Building a nanobody against acylphosphatase

An isoleucine sits on a strand of acylphosphatase from Bacillales, within reach of all three binding loops of the starting nanobody. Two loops lean on its side chain, which lies beside a helix, and the third hydrogen-bonds to its backbone. All structures here, and all calls on whether a swap helps or hurts binding, are computed rather than measured.

Target: MLVRYKAIVLGKVQGVGFRYFTQHEALKHHINGTVRNLDDGSVEIDAEGEREDIARFIQAVKKGPMFSKVQEIKINKQEDTKHYTSFTIAY

Starting nanobody: EVQLVESGGGLVQAGGSLRLFCAASGFTDDLFISAWLRQAPGKRREWVATIYFDGSTEYADSVKDRFTISRDNAKNTVSLQMNSLKPEDTAIYFCARTNSVTRGFSEEDADYWGQGTQVTVSS

Numbering runs sequentially along each chain, not by an antibody scheme. That isoleucine is target Ile75, and it meets binder Leu31 in CDR1, Phe53 in CDR2 and Asn99 in CDR3. Every swap is in the binder, and each variant is built on and compared with the incumbent, the best design so far.

With Tyr52Trp+Phe53Val, predicted binding gets worse. In CDR2, Tyr52 only grazes target Gln59, whereas Phe53 lies against target Ala55, Ile58, Gln59 and Ile75. Valine is probably too short to span helix and strand, but the variant cannot be placed reliably and neither swap is tested alone.

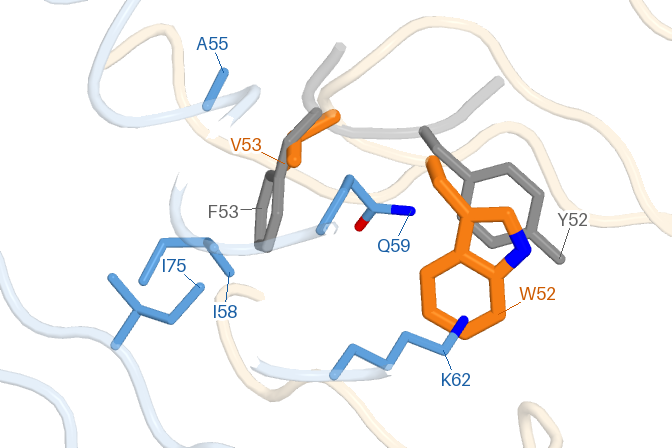
Phe53Val and Tyr52Trp, with old side chains gray and new ones orange, beside target Ala55, Ile58, Gln59 and Ile75 in blue. Dashes in these pictures mark polar contacts in a single prediction; the text follows the consensus of the predictions, so the two can differ.

The Tyr52Trp+Phe53Val+Asn99Thr variant is predicted to bind far less tightly than the incumbent. Binder Asn99 pairs with the backbone of target Ile75 and hydrogen-bonds to target Lys74. No dependable structure emerges, but Asn99Thr is the only difference from the previous variant, suggesting that branched threonine fits this strand less well.

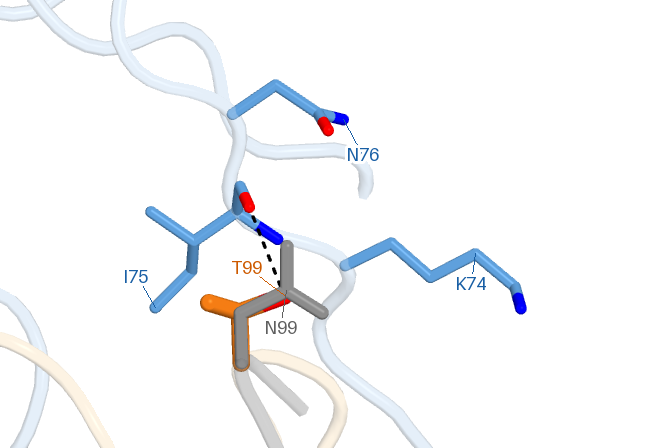
Asn99Thr beside target Lys74, Ile75 and Asn76.

The computed verdict on Tyr52Trp+Ser106Arg is roughly steady, and the swaps are not kept. Trp52 merely brushes target Gln59 and Lys62, and CDR3 position 106 makes no lasting contact as serine or arginine. This tolerance points toward Phe53Val as the trouble in the first variant.

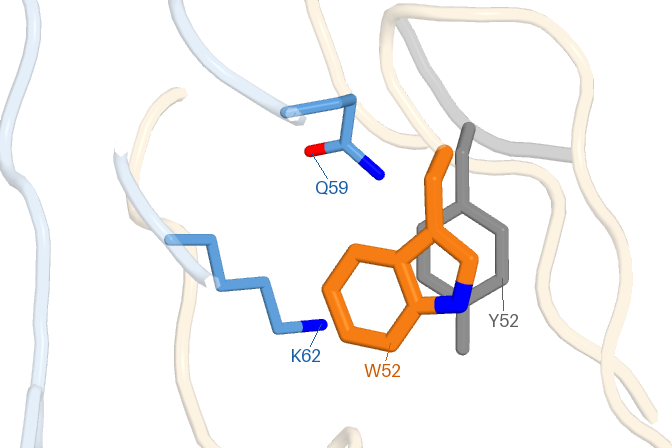
Tyr52Trp near target Gln59 and Lys62.

For Asp30Tyr, the predicted call is worse. In CDR1, Asp30 hydrogen-bonds to target Tyr5 and forms a salt bridge with target Arg51. A bulky, neutral tyrosine cannot keep that charge pairing, a plausible cost, although its own placement is uncertain.

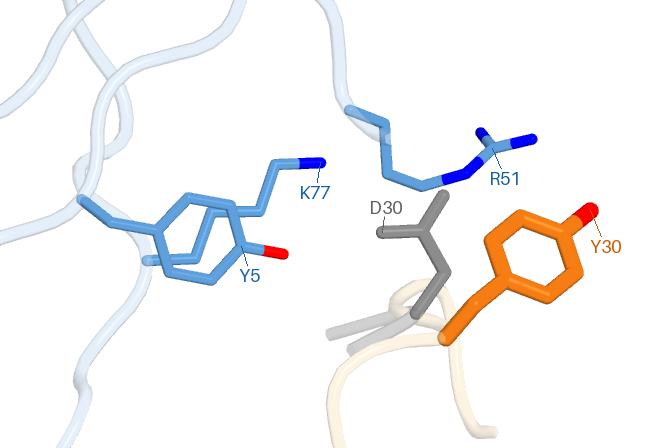
Asp30Tyr among target Tyr5, Arg51 and Lys77.

The modelled effect of Ser34Ala+Arg103Pro is detrimental. Ser34 in CDR1 has no stable target contact, and Arg103 in CDR3 just skims target Val70 and Gln71. These contacts do not explain the loss, and the variant yields no trustworthy structure.

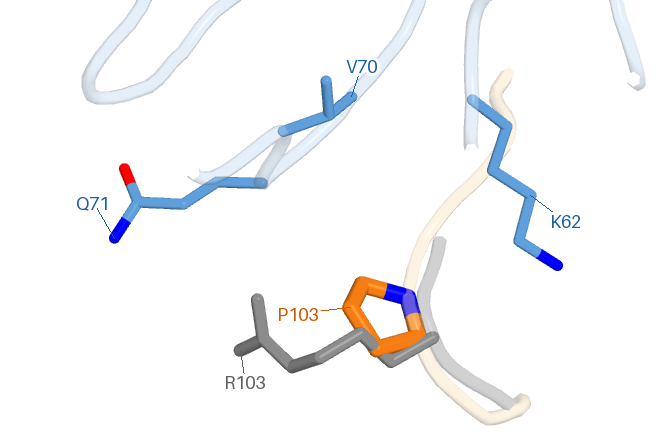
Arg103Pro near target Lys62, Val70 and Gln71.

Swapping in Leu31Val+Ser56Thr+Val101Trp is expected to give a stronger binder, and this becomes the incumbent. In CDR3, Val101 rests on target Lys62 and pairs with the backbone of target Ile73. Tryptophan keeps both contacts and spreads over target Val70, Gln71 and Glu72, while binder Arg103 gains hydrogen bonds to the nearby target backbone.

Binder Val31 gives up target Arg51 and Ile54 but picks up Ala55 and a backbone hydrogen bond to Tyr5. Binder Asp29 loses its hold on that tyrosine, Asp30 loses its salt bridge, and Thr56 in CDR2 hardly reaches target Gln59. The broad tryptophan ring is a likely source of the gain, but this variant alone cannot assign credit.

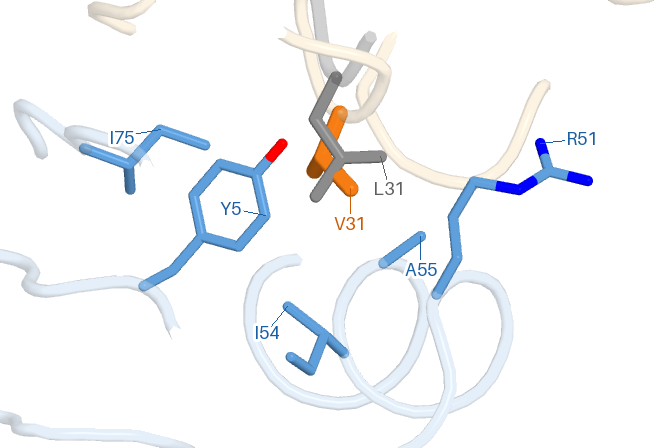
Leu31Val among target Tyr5, Arg51, Ile54, Ala55 and Ile75.

When it comes to Ser100Tyr, predicted binding gets much worse. Binder Ser100 sits against target Lys74, between the two CDR3 residues that pair with the target strand. A large ring may crowd that pairing, though there is no reliable structure to confirm it.

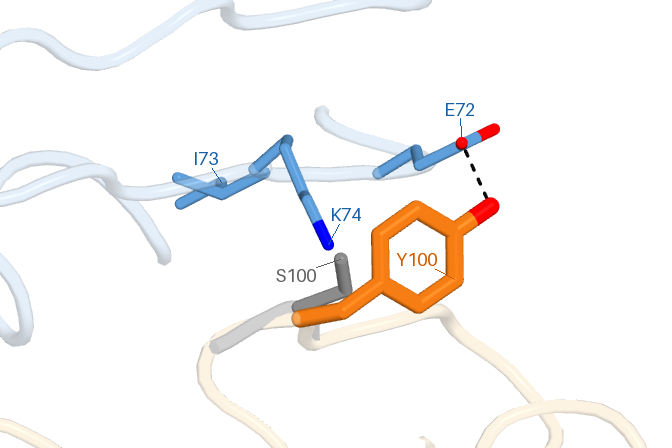
Ser100Tyr beside target Glu72, Ile73 and Lys74.

The Trp101Val variant is predicted to bind far less tightly than the incumbent. This reversal isolates the tryptophan, and without it the complex has no well-defined arrangement. Valine presumably covers too little of the surface formed by target Lys62, Val70, Gln71 and Glu72.

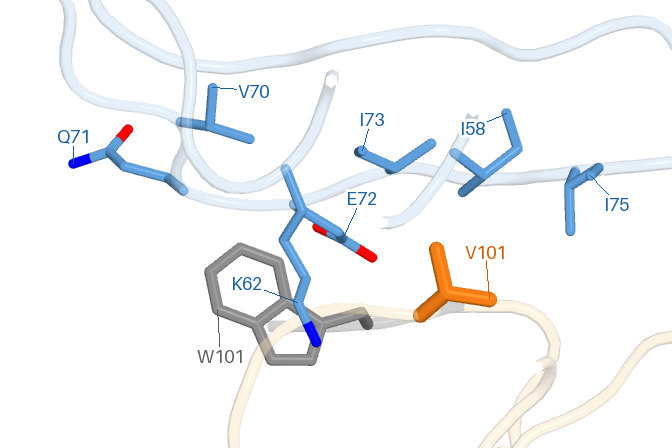
Trp101Val with target Lys62, Val70, Gln71, Glu72 and Ile73.

The computed verdict on Thr28Trp+Asp30Ser+Phe53Leu is much weaker binding. In the incumbent's CDR1, the Thr28 backbone hydrogen-bonds to target Lys77, and Asp30 engages target Tyr5 and Arg51. Binder Phe53 contacts target Ile58, Gln59 and Ile75. With all three disturbed and no settled structure, the blame cannot be divided.

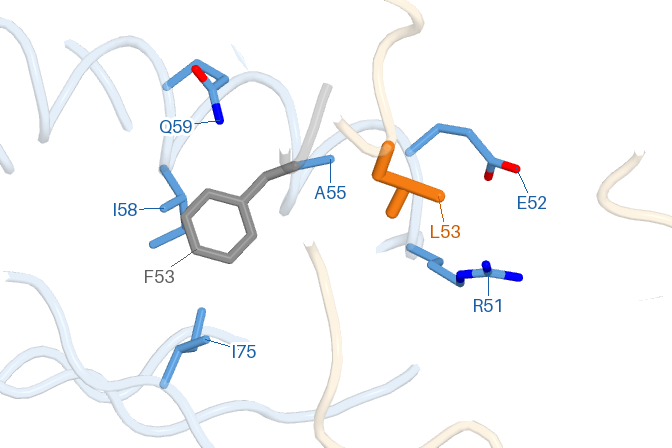
Phe53Leu near target Ala55, Ile58, Gln59 and Ile75.

For Val31Leu, the predicted call is better, and the new incumbent carries Leu31 along with Thr56 and Trp101. Leucine keeps valine's contacts with target Tyr5, Ala55 and Ile75 and reaches Arg51 and Ile54 again. The longer side chain seems to fill the hollow between helix and sheet more completely. Binder Asn99 also gains a hydrogen bond to target Asn76. The earlier triple swap apparently succeeds despite its valine, a reminder that a winning combination can hide a harmful member.

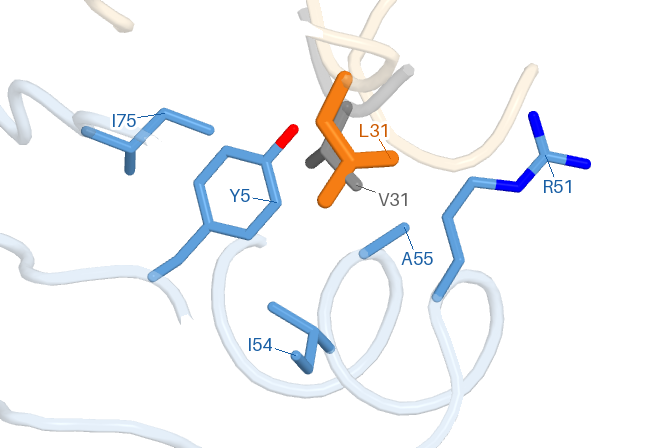
Val31Leu among target Tyr5, Arg51, Ile54, Ala55 and Ile75.

The modelled effect of Phe53Val+Asn99Thr is strongly detrimental. The pair removes the ring lying on the target helix and the amide beside target Lys74, Ile75 and Asn76. The new geometry is unresolved, but the grip on both the side chain and the backbone of target Ile75 may loosen.

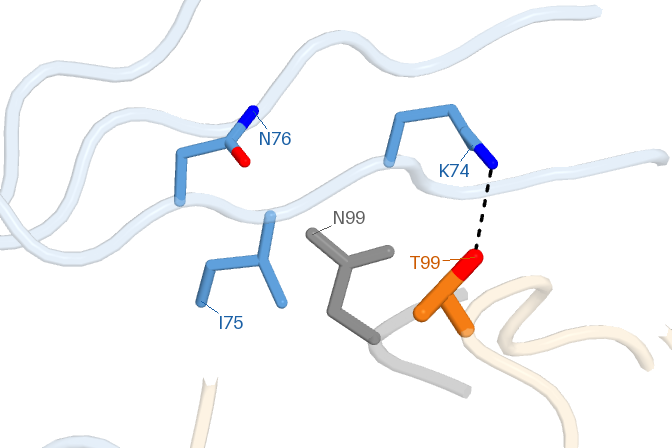
Asn99Thr along target Lys74, Ile75 and Asn76.

Swapping in Phe53Val+Ser106Arg is expected to leave a far weaker binder. No convincing complex forms in the prediction. Binder position 106 lacks a steady contact and tolerates arginine in an earlier variant, so suspicion falls on the loss of the ring against target Ala55, Ile58, Gln59 and Ile75.

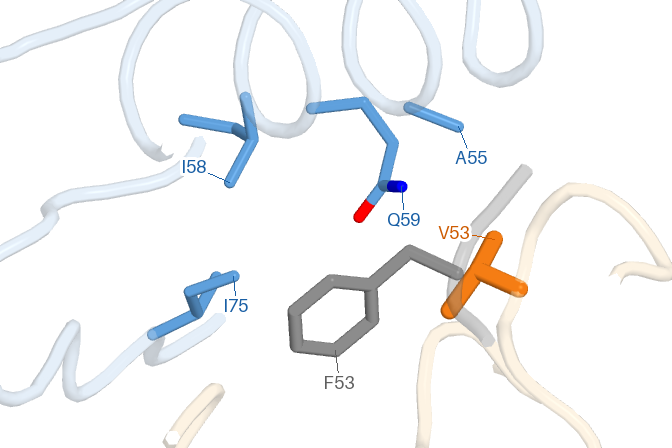
Phe53Val facing target Ala55, Ile58, Gln59 and Ile75.

With Phe53Val+Asn99Thr+Trp101Val, predicted binding gets much worse. Two aromatic rings and an amide, together spanning the target's helix and strand, give way to short branched side chains. Lost coverage is the natural reading, although the new contacts cannot be established.

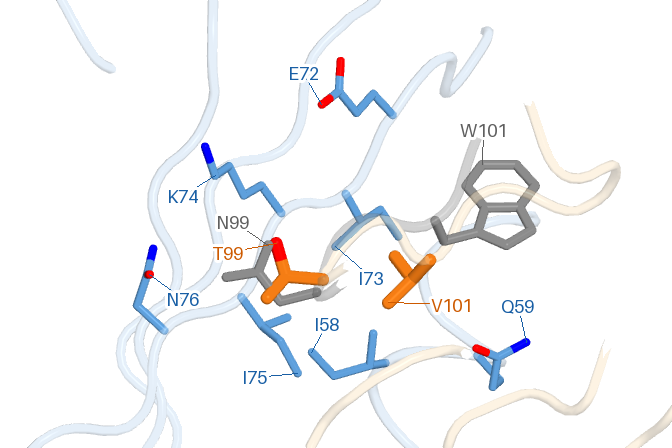
Trp101Val and Asn99Thr, laid onto the earlier design's pose, near target Ile58, Ile73, Lys74 and Ile75.

The Asn99Thr+Trp101Val+Ser106Arg variant is predicted to bind far less tightly than the incumbent. Here the structure can be read. Thr99 and Val101 still pair with the backbones of target Ile75 and Ile73, while Arg106 finds no steady partner. However, Thr99 loses asparagine's other contacts with target Lys74, Ile75 and Asn76, and Val101 misses target Val70, Gln71 and Glu72. Backbone pairing appears to need support from the side chains.

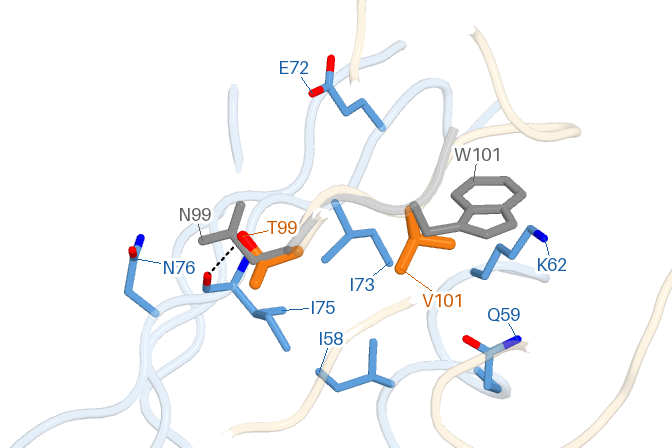
Trp101Val and Asn99Thr with target Lys62, Glu72, Ile73, Ile75 and Asn76.

The computed verdict on Trp101Val alone, now with Leu31 present, is much weaker binding. Valine retains target Lys62 and the backbone bond to Ile73 but leaves Val70, Gln71 and Glu72. Binder Arg103 also loses its hydrogen bond to target Val70. The preference for tryptophan therefore holds with either valine or leucine at binder position 31.

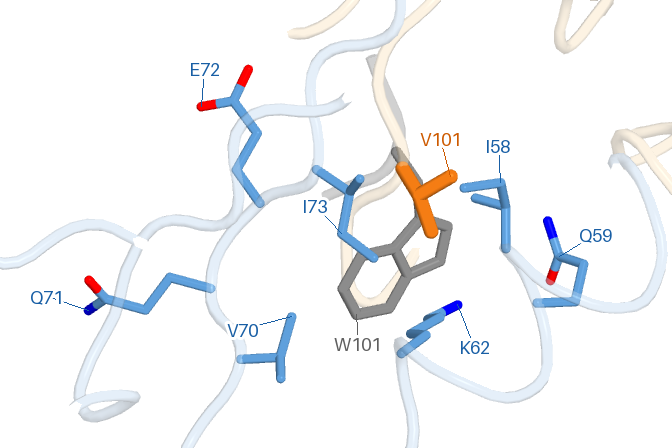
Trp101Val beside target Lys62, Val70, Gln71, Glu72 and Ile73.

For Asp30Gly+Leu31Thr+Asn99Asp, the predicted call is far worse. Glycine removes the carboxylate that now pairs with target Lys77, threonine brings a hydroxyl to the nonpolar patch at target Ile54 and Ile75, and aspartate lacks asparagine's side-chain hydrogen-bond donor. Any of these could hurt, and no reliable structure separates them.

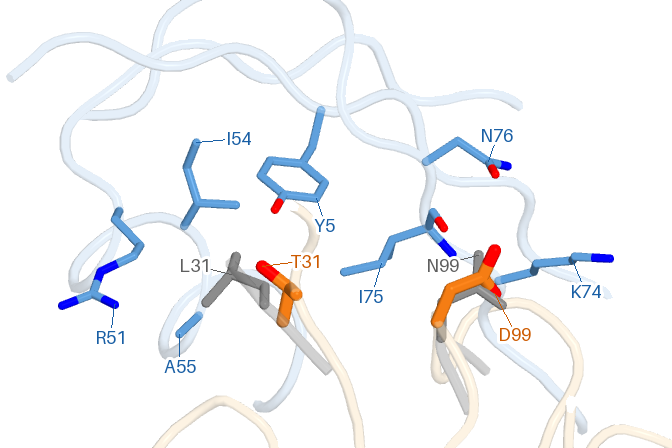
Asn99Asp and Leu31Thr, laid onto the earlier design's pose, near target Tyr5, Ile54, Lys74, Ile75 and Asn76.

The modelled effect of Phe53Ile+Thr56Ser+Gly104Arg is strongly detrimental. Of the residues replaced, only Phe53 steadily touches the target, so isoleucine may be a poor substitute for a flat ring despite being hydrophobic. The variant's placement is uncertain, however, and losing a CDR3 glycine could also distort that loop.

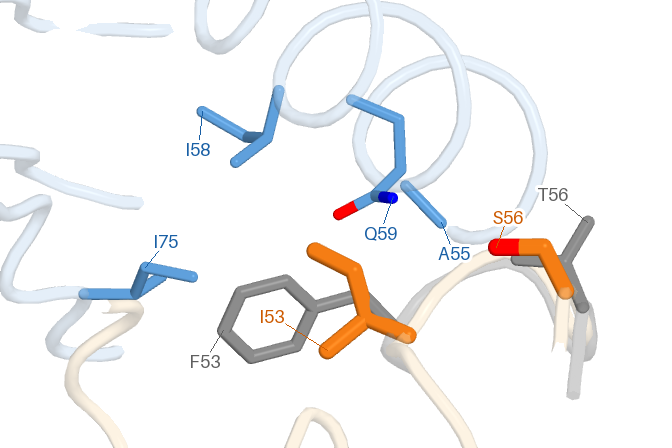
Phe53Ile and Thr56Ser near target Ala55, Ile58, Gln59 and Ile75.

Swapping in Arg103Pro+Asp109Leu is expected to give a stronger binder, and both CDR3 swaps are kept. Pro103 trades arginine's hydrogen bond to the backbone of target Val70 for contact with target Gln71. Leu109 settles against target Glu72, whereas aspartate has no steady contact. That glutamate also gains a hydrogen bond from binder Ser100, while losing touch with Trp101. Removing a negative charge near it may help, and proline may stiffen the loop. Yet Arg103Pro also appears in a losing variant with Ser34Ala, and neither swap here is isolated, so the credit belongs to the pair.

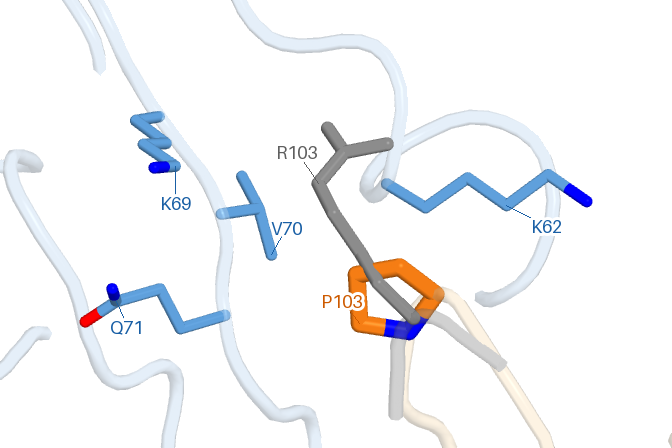
Arg103Pro beside target Lys62, Lys69, Val70 and Gln71.

This last variant is the best overall and is predicted to bind far better than the start. It carries Ser56Thr+Val101Trp+Arg103Pro+Asp109Leu.

Final nanobody: EVQLVESGGGLVQAGGSLRLFCAASGFTDDLFISAWLRQAPGKRREWVATIYFDGTTEYADSVKDRFTISRDNAKNTVSLQMNSLKPEDTAIYFCARTNSWTPGFSEELADYWGQGTQVTVSS

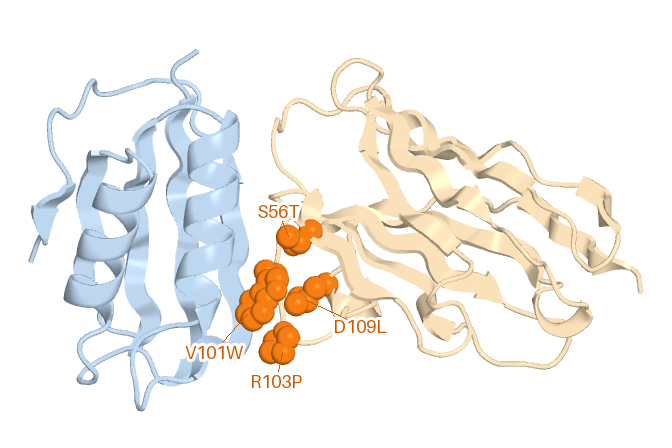
The whole final complex, with the target pale blue, the binder pale orange and side chains that differ from the start as orange spheres.

The predictions favor a binder that covers the nonpolar surface between helix and sheet while laying CDR3 along the strand at target Ile73 and Ile75. The clearest preferences, each shown by a single swap, are a broad tryptophan at binder position 101, a leucine rather than valine at 31, and a small serine rather than tyrosine at 100. Aspartate likewise beats tyrosine at 30, near target Arg51 and Lys77. Combined swaps support an aromatic phenylalanine at binder position 53, a hydrogen-bonding asparagine at 99, and Pro103 together with Leu109 over target Gln71 and Glu72. Binder positions 52 and 106 look more forgiving. The changes to avoid are shrinking the hydrophobic side chains at 31, 53 and 101, replacing the amide at 99, and putting a bulky ring at 30 or 100.